An arginine on a target helix stood out in this site, met by backbone, polar and nonpolar groups of the binder alike. Beside it ran a largely hydrophobic surface. The target was a carrier domain-containing protein from Clostridium, possibly a single domain of it, and the binder was a 68-residue, three-helix minibinder.

Target sequence: MENDRNNKELIKNEIAEVMDKLFNIQIDEESLDEPLLGKRLKLTARDLVYLYFEIKNIWNINISEESIISGKFHTINSIITLIQEN

Starting binder: QTEKEKKEYELLKRLVKKMAKKPKGKGSEKVNNEEFIKLLEDLLKDPNITPKFRRSLRAHIAILRTYQ

Here is the predicted structure of the unmutated complex.
Amino acid sequence: MENDRNNKELIKNEIAEVMDKLFNIQIDEESLDEPLLGKRLKLTARDLVYLYFEIKNIWNINISEESIISGKFHTINSIITLIQEN
Amino acid sequence: QTEKEKKEYELLKRLVKKMAKKPKGKGSEKVNNEEFIKLLEDLLKDPNITPKFRRSLRAHIAILRTYQ
Repeated sequence: MENDRNNKELIKNEIAEVMDKLFNIQIDEESLDEPLLGKRLKLTARDLVYLYFEIKNIWNINISEESIISGKFHTINSIITLIQEN
Repeated sequence: QTEKEKKEYELLKRLVKKMAKKPKGKGSEKVNNEEFIKLLEDLLKDPNITPKFRRSLRAHIAILRTYQ
């Protein structure tokens, strides 16, 4: 459905705004699958804490400890999936 | 409950911002992360915090430990 495509695009755009606001990082299509901690995006664990806090505020979701430990909080695309599942 | 949750939110907000502002010096990042983990674990020792705050604290600790 067209609404499902727009929902994913809206989530992506809002995450891009958060990345710009918190870290002054511009997100493009090649960034979406890059590791947040990797050589391109260069975030640290403390940066991920800040990102998690903002995502929780925007979407009012509960991202489980288990999702974090299993490594699902590691790219922008994986975070979009977590938001869609909640 | 709502006022308690607001106070917990504001505390967490201050802690998260403080963590993000700490200098990211080479070779000392693990030490800084352990200091923040200890602070969050101390908050978890309070049996009267809300379930929502408890879950948030555990998630933040998990991030710090998983991605050190």

That arginine was target Arg46. Binder helix 1 lay across target Val49, Tyr50 and Phe53, helix 2 approached Arg46, and helix 3 covered target Leu48, Val49, Tyr52 and Ile68. All structures and binding effects here are a prediction model's guesses, presumably sensible but never measured.

A script chose the edits, applying each set to the reference, meaning the best binder so far. Edited residues always belong to the binder.

## Design 1

Ala62→Arg and Tyr67→Met replaced an alanine touching target Ile68 and a tyrosine that lay against target Leu37, Ala45 and Leu48 while hydrogen-bonding to the Ile68 and Phe73 backbone. Predicted binding was far worse. The binder could not be placed reliably, perhaps because the ring was missing or arginine crowded a hydrophobic patch.

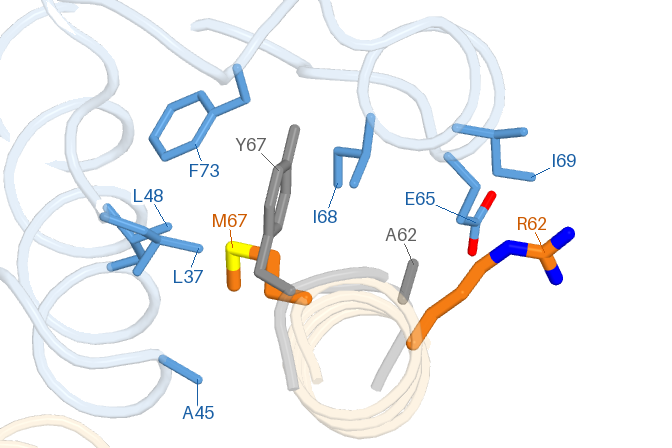
Tyr67→Met and Ala62→Arg near target Leu37, Leu48, Ile68 and Phe73, with old side chains gray, new ones orange and target residues blue. In every panel, a dashed line is a polar contact in that particular model; the text follows the consensus of the predictions, so the two can differ.

## Design 2

Lys24→Ile removed a salt bridge to target Asp47, and Ile63→Leu reshaped a contact with target Leu48, Val49, Tyr52 and Ile68. The modelled interaction became much weaker. Ile24 found no lasting partner, while Leu63 kept its neighbours and added target Phe73. Either the lost charge or the altered branching may have hurt.

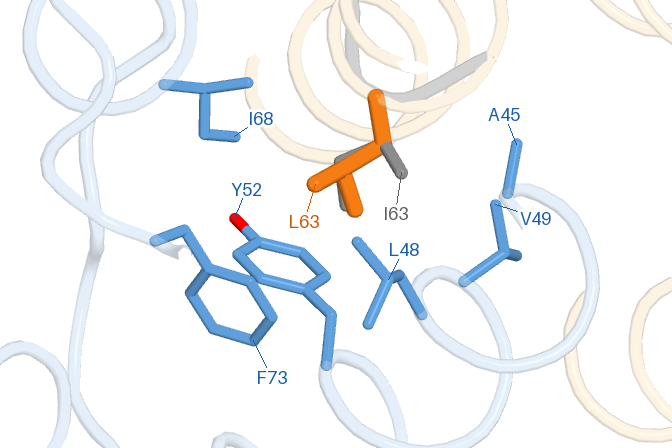
Ile63→Leu among target Leu48, Val49, Tyr52, Ile68 and Phe73.

## Design 3

Ala20→Leu, Pro23→Phe, Lys24→Asn and Ala59→Met changed residues beside target Tyr50, Arg46, Asp47 and Tyr52, respectively. The design was predicted to bind worse. Met59 additionally reached target Ile63, Ser64, Glu65 and Ile68, but Asn24 lost the salt bridge. Wider packing apparently did not offset the other changes.

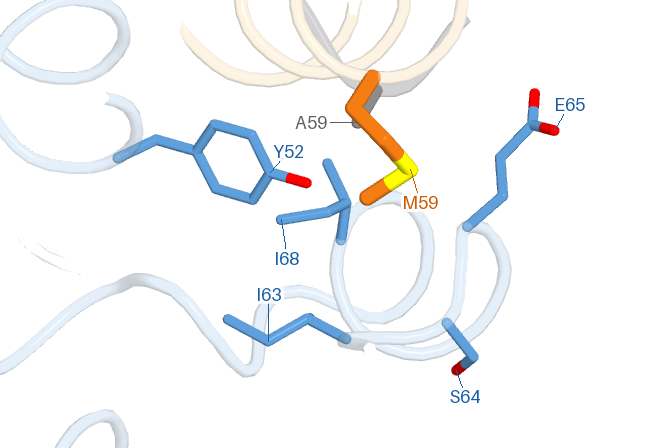
Ala59→Met with target Tyr52, Ile63, Ser64, Glu65 and Ile68.

## Design 4

Lys24→Arg changed the partner of target Asp47, and Ile63→Asp the residue between target Leu48, Val49, Tyr52 and Ile68. Predicted binding fell sharply, and no dependable complex emerged. Since arginine preserves the charge, the likelier cause was burying a carboxylate among hydrophobic side chains.

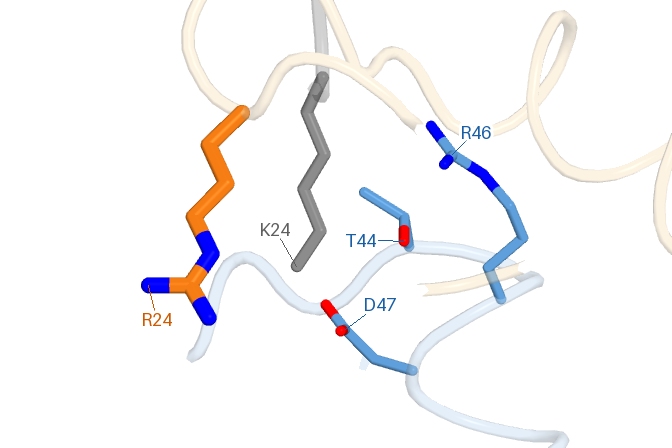
Lys24→Arg, overlaid on the reference pose, near target Thr44, Arg46 and Asp47.

## Design 5

Lys13→Arg changed a contact with target Phe53, and Met19→Gln one with target Arg46 and Val49. The modelled interaction got stronger, making this the reference. Arg13 stayed on Phe53. Gln19 kept the backbone hydrogen bond to Arg46 but lost the packing. Arginine's flat guanidinium may suit an aromatic ring, though neither edit was tested alone.

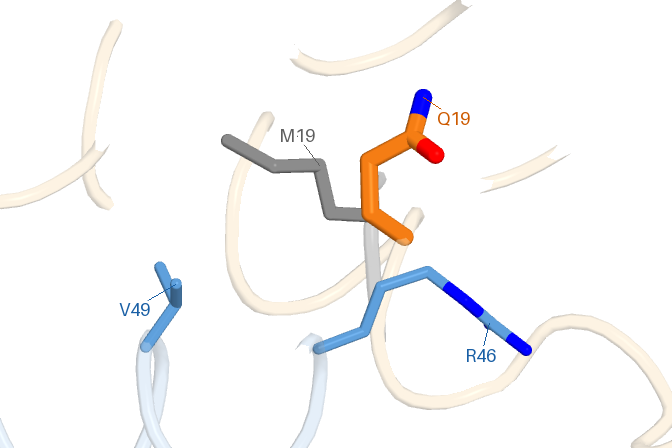
Met19→Gln beside target Arg46 and Val49.

## Design 6

Ala20→Asn, Lys24→Tyr, Asn32→Asp and His60→Met altered contacts with target Tyr50, Asp47, Arg46 and the Val49/Tyr52 pair, respectively. Predicted binding was about the same, so the reference stood. Asn20 hydrogen-bonded to target Asp47 and Tyr24 to target Thr44, while Met60 reached target Phe53. These gains may have balanced the salt bridges lost from binder Lys24 and Glu29.

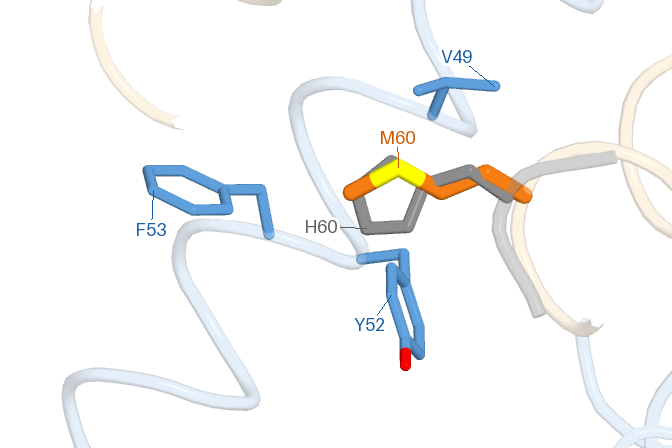
His60→Met against target Val49, Tyr52 and Phe53.

## Design 7

Arg58→Gln changed a residue grazing target Glu65, and Leu64→Phe one seated on target Ala45, Arg46 and Val49. The design was predicted to bind far worse. Phe64 kept those partners, but binder Asn32 and Phe36 came away from Arg46, suggesting that the larger ring displaced helix 2.

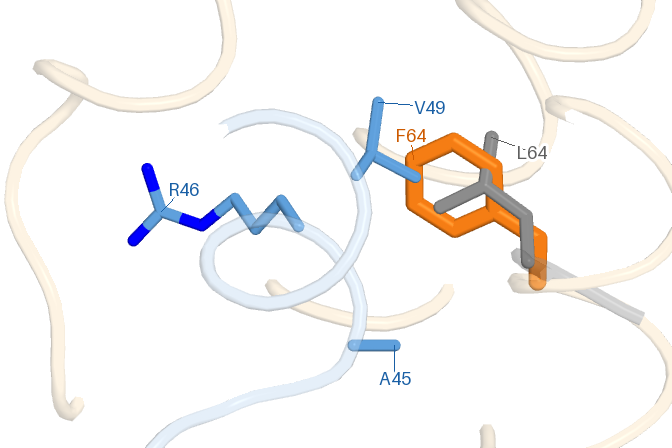
Leu64→Phe against target Ala45, Arg46 and Val49.

## Design 8

Val16→Pro, Lys17→Glu, Pro23→Asn and Ala59→Val came together. Val16 had covered target Val49, Tyr50 and Phe53, while the others lay by target Tyr50, Arg46 and Tyr52, respectively. The modelled interaction weakened greatly, leaving no trustworthy arrangement. Proline lacks a backbone NH and plausibly disrupted helix 1.

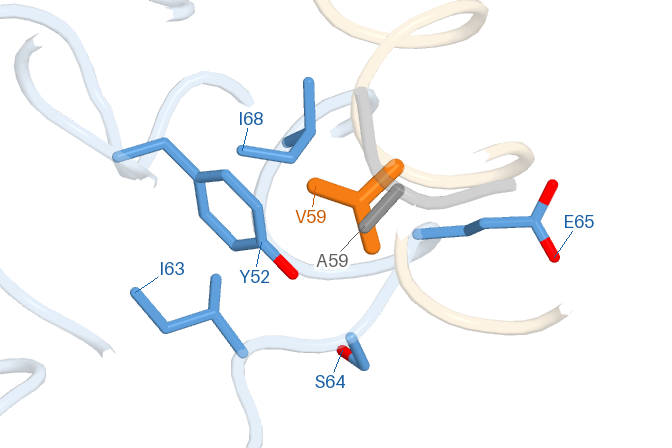
Ala59→Val near target Tyr52, Glu65 and Ile68.

## Design 9

Arg13→Glu, Gln19→His, Arg58→Tyr and Leu64→Glu replaced residues facing target Phe53, Arg46, Glu65 and the Ala45/Arg46/Val49 patch, respectively. Binding was predicted to be much worse, and the binder's position became uncertain. A partly buried charge at position 64 was a reasonable suspect, despite the nearby target arginine.

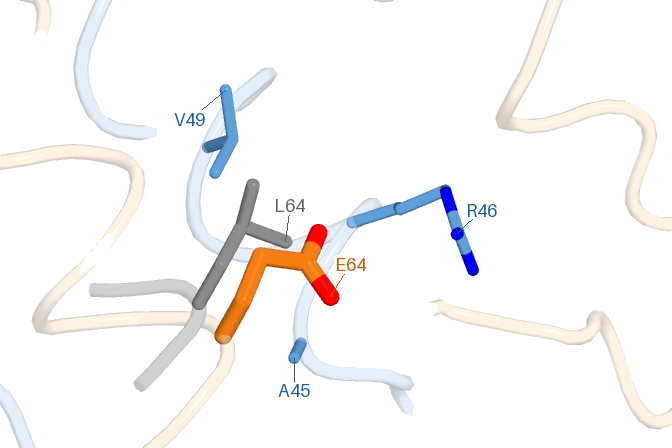
Leu64→Glu near target Ala45, Arg46 and Val49.

## Design 10

Arg58→Asn, Ala59→Arg, Thr66→Tyr and Tyr67→Glu rewrote the stretch covering target Leu37, Leu48, Tyr52, Ile68, Ile69 and Phe73. The modelled interaction was far weaker. The binder sat differently, with none of the new residues steadily engaged. Added bulk and charge probably did not fit this nonpolar surface.

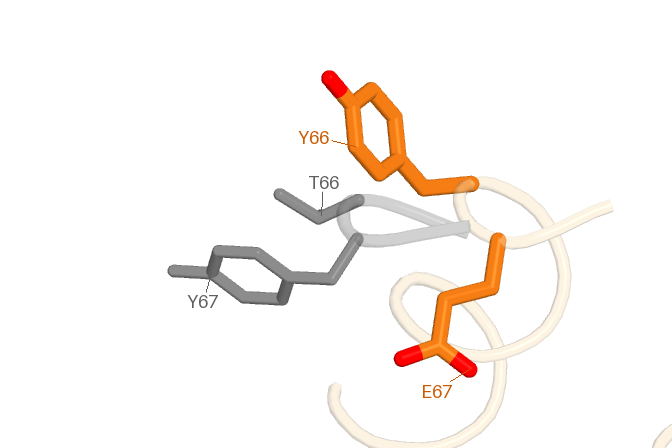
Tyr67→Glu and Thr66→Tyr, with the old binder overlaid on the new pose and no target residue near enough to draw.

## Design 11

Leu12→Ile and Asn32→Pro changed residues resting on target Phe53 and Arg46, respectively. Predicted binding dropped steeply. Ile12 only brushed Phe53, and although Pro32 still met Arg46, binder Glu29 and Phe36 let go of it. Isoleucine's different reach, a proline-distorted helix 2, or both could explain this.

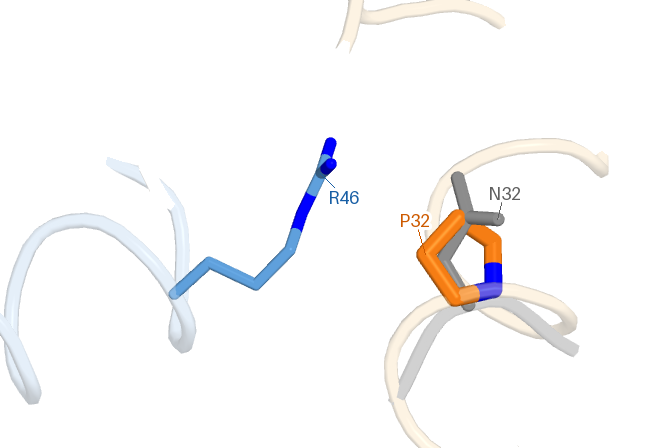
Asn32→Pro beside target Arg46.

## Design 12

The edits were Tyr9→Leu, Leu12→Phe, Phe36→Glu and Arg58→Asn. Tyr9 and Leu12 had shared target Phe53, with Tyr9 also hydrogen-bonding to target Asn57. Phe36 had touched target Arg46 and Val49, and Arg58 was peripheral. The design was predicted to bind much worse, with no reliable placement. Charging position 36 or repacking around Phe53 may have been responsible.

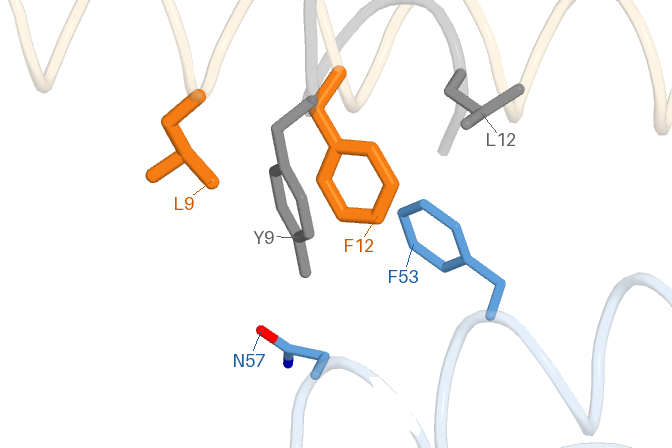
Leu12→Phe and Tyr9→Leu, overlaid on the reference pose, near target Phe53 and Asn57.

## Design 13

Leu40→Tyr alone changed a helix 2 residue with no consistent target contact. Predicted binding improved, and this became the reference. Tyr40 merely grazed target Val49. Binder Gln19 regained packing on target Arg46 and Lys22 its backbone hydrogen bond there, while Phe36 withdrew. The benefit may have been indirect, through repacking of the helices.

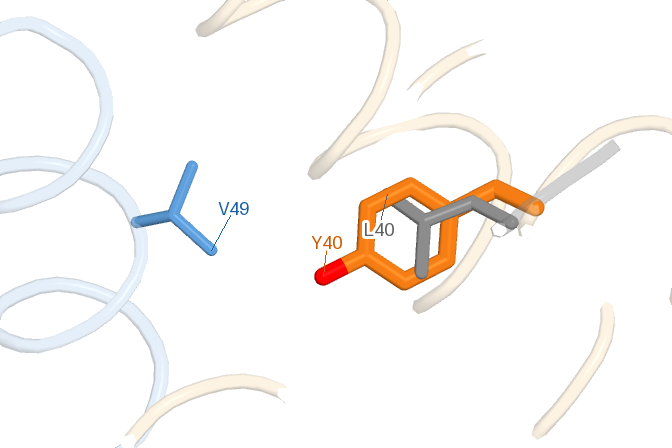
Leu40→Tyr near target Val49.

## Design 14

Tyr67→Phe removed the hydroxyl from a residue hydrogen-bonded to the backbone of target Ile68 and Phe73. The modelled interaction was essentially unchanged, and tyrosine was retained. Phe67 still lay against target Leu37, Ala45 and Leu48, exchanging Phe73 for His74. The ring seemed to matter more than the hydrogen bonds.

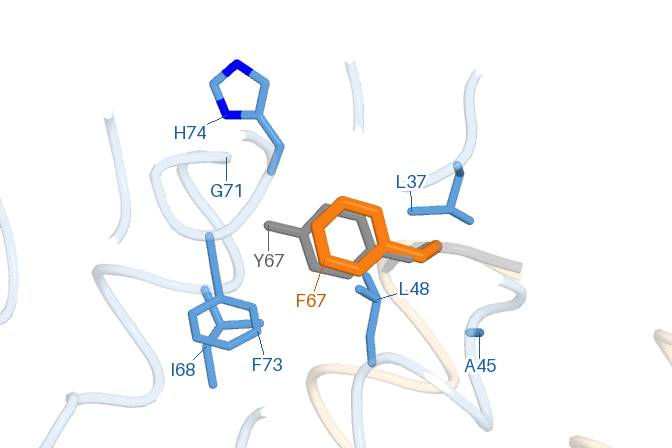
Tyr67→Phe among target Leu37, Ala45, Leu48, Phe73 and His74.

## Design 15

Lys22→Leu changed a loop residue with a backbone hydrogen bond to target Arg46, and Arg55→Ser one skimming target Asn62. Predicted binding held level, and neither edit was adopted. The backbone bond survived. Ser55 hydrogen-bonded to Asn62, possibly offsetting the bond lost between binder Tyr9 and target Asn57.

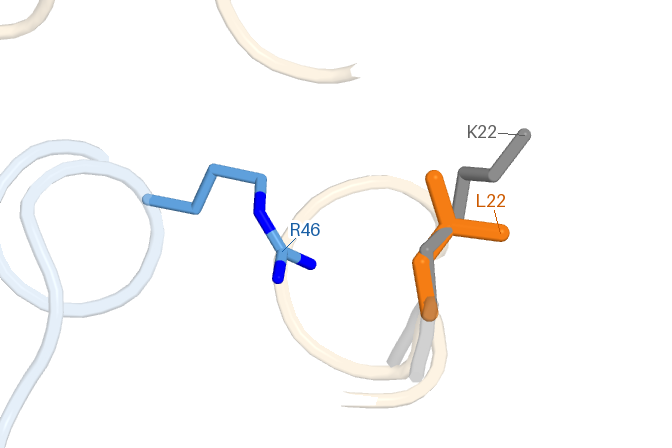
Lys22→Leu beside target Arg46.

## Design 16

Tyr9→Trp and Arg13→Met replaced residues on target Phe53. The design was predicted to bind about as well, leaving the reference in place. Both newcomers touched Phe53, and Trp9 preserved the hydrogen bond to target Asn57. A positive charge at position 13 thus appeared dispensable.

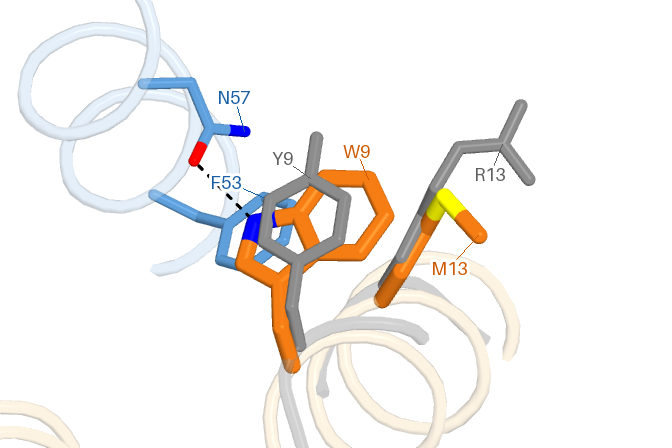
Tyr9→Trp and Arg13→Met with target Phe53 and Asn57.

## Design 17

Gln1→Met and Glu34→Gln lay outside the interface, while Lys22→Leu and Asn32→Leu changed neighbours of target Arg46. The modelled interaction strengthened, and all four edits entered the reference. The contacts stayed the same and offered no explanation. Leu32 might favor the helix or suit the arginine's aliphatic stem, but it was not isolated.

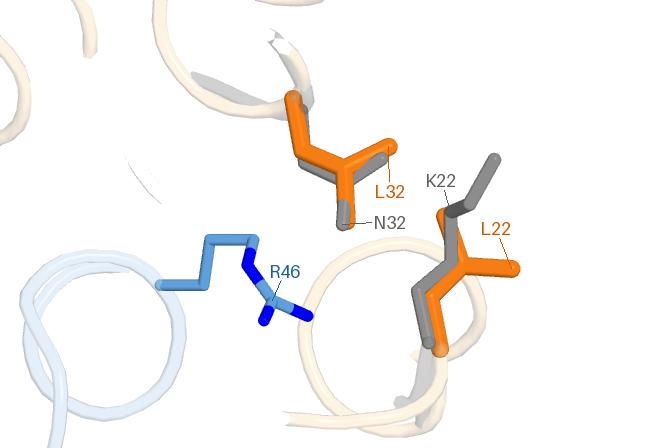
Lys22→Leu and Asn32→Leu around target Arg46.

## Design 18

Leu12→Phe and Ala20→Gly changed contacts with target Phe53 and Tyr50, while Glu29→Ala and Leu32→His changed partners of target Arg46. Predicted binding was far worse. Phe12 and His32 kept their contacts, but the Glu29 salt bridge vanished and Gly20 scarcely reached Tyr50. Binder Val16 left target Val49 and Lys17 left Tyr50, suggesting that helix 1 had loosened.

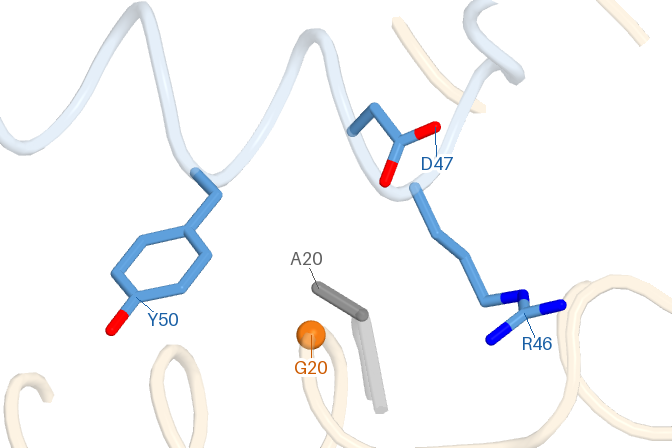
Ala20→Gly near target Arg46, Asp47 and Tyr50.

## The resulting binder

Design 17 was the best overall and was predicted to bind far better than the start. It carried Gln1→Met, Lys13→Arg, Met19→Gln, Lys22→Leu, Asn32→Leu, Glu34→Gln and Leu40→Tyr.

Final binder: MTEKEKKEYELLRRLVKKQAKLPKGKGSEKVLNQEFIKLYEDLLKDPNITPKFRRSLRAHIAILRTYQ

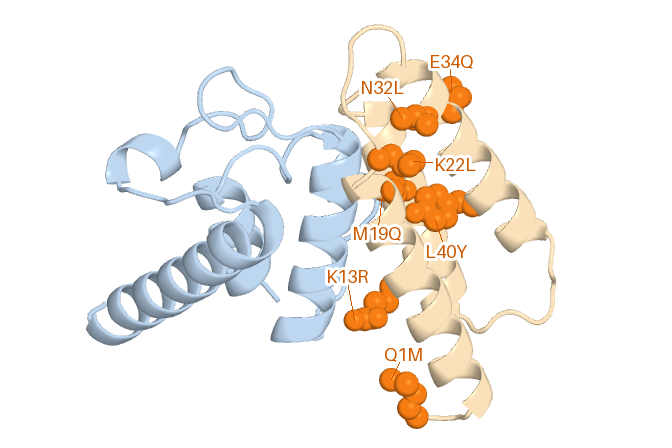
The final complex, with the target pale blue, the binder pale orange and side chains differing from the start as orange spheres.

## What this target wants

The predictions favored a close hydrophobic fit along helix 3: binder Ile63 and Leu64 around target Val49, small residues at 59 and 62, and an aromatic ring at 67 against target Leu37 and Leu48. On helix 1, they favored Leu12, Val16 and Ala20 over target Phe53 and Tyr50, with an aromatic residue at 9 and a long side chain at 13.

Around target Arg46, they favored backbone hydrogen bonds from binder positions 19 and 22, Glu29 as a counter-charge and Leu32 alongside, with Tyr40 further along helix 2. Binder Lys24 paired with target Asp47, though a design with hydrogen bonds there instead did about as well.

Mostly on the evidence of combined edits, the predictions argued against charges at binder positions 62, 63, 64 or 67, extra bulk at 64, reshaping Leu12, and proline or glycine within the contacting helices.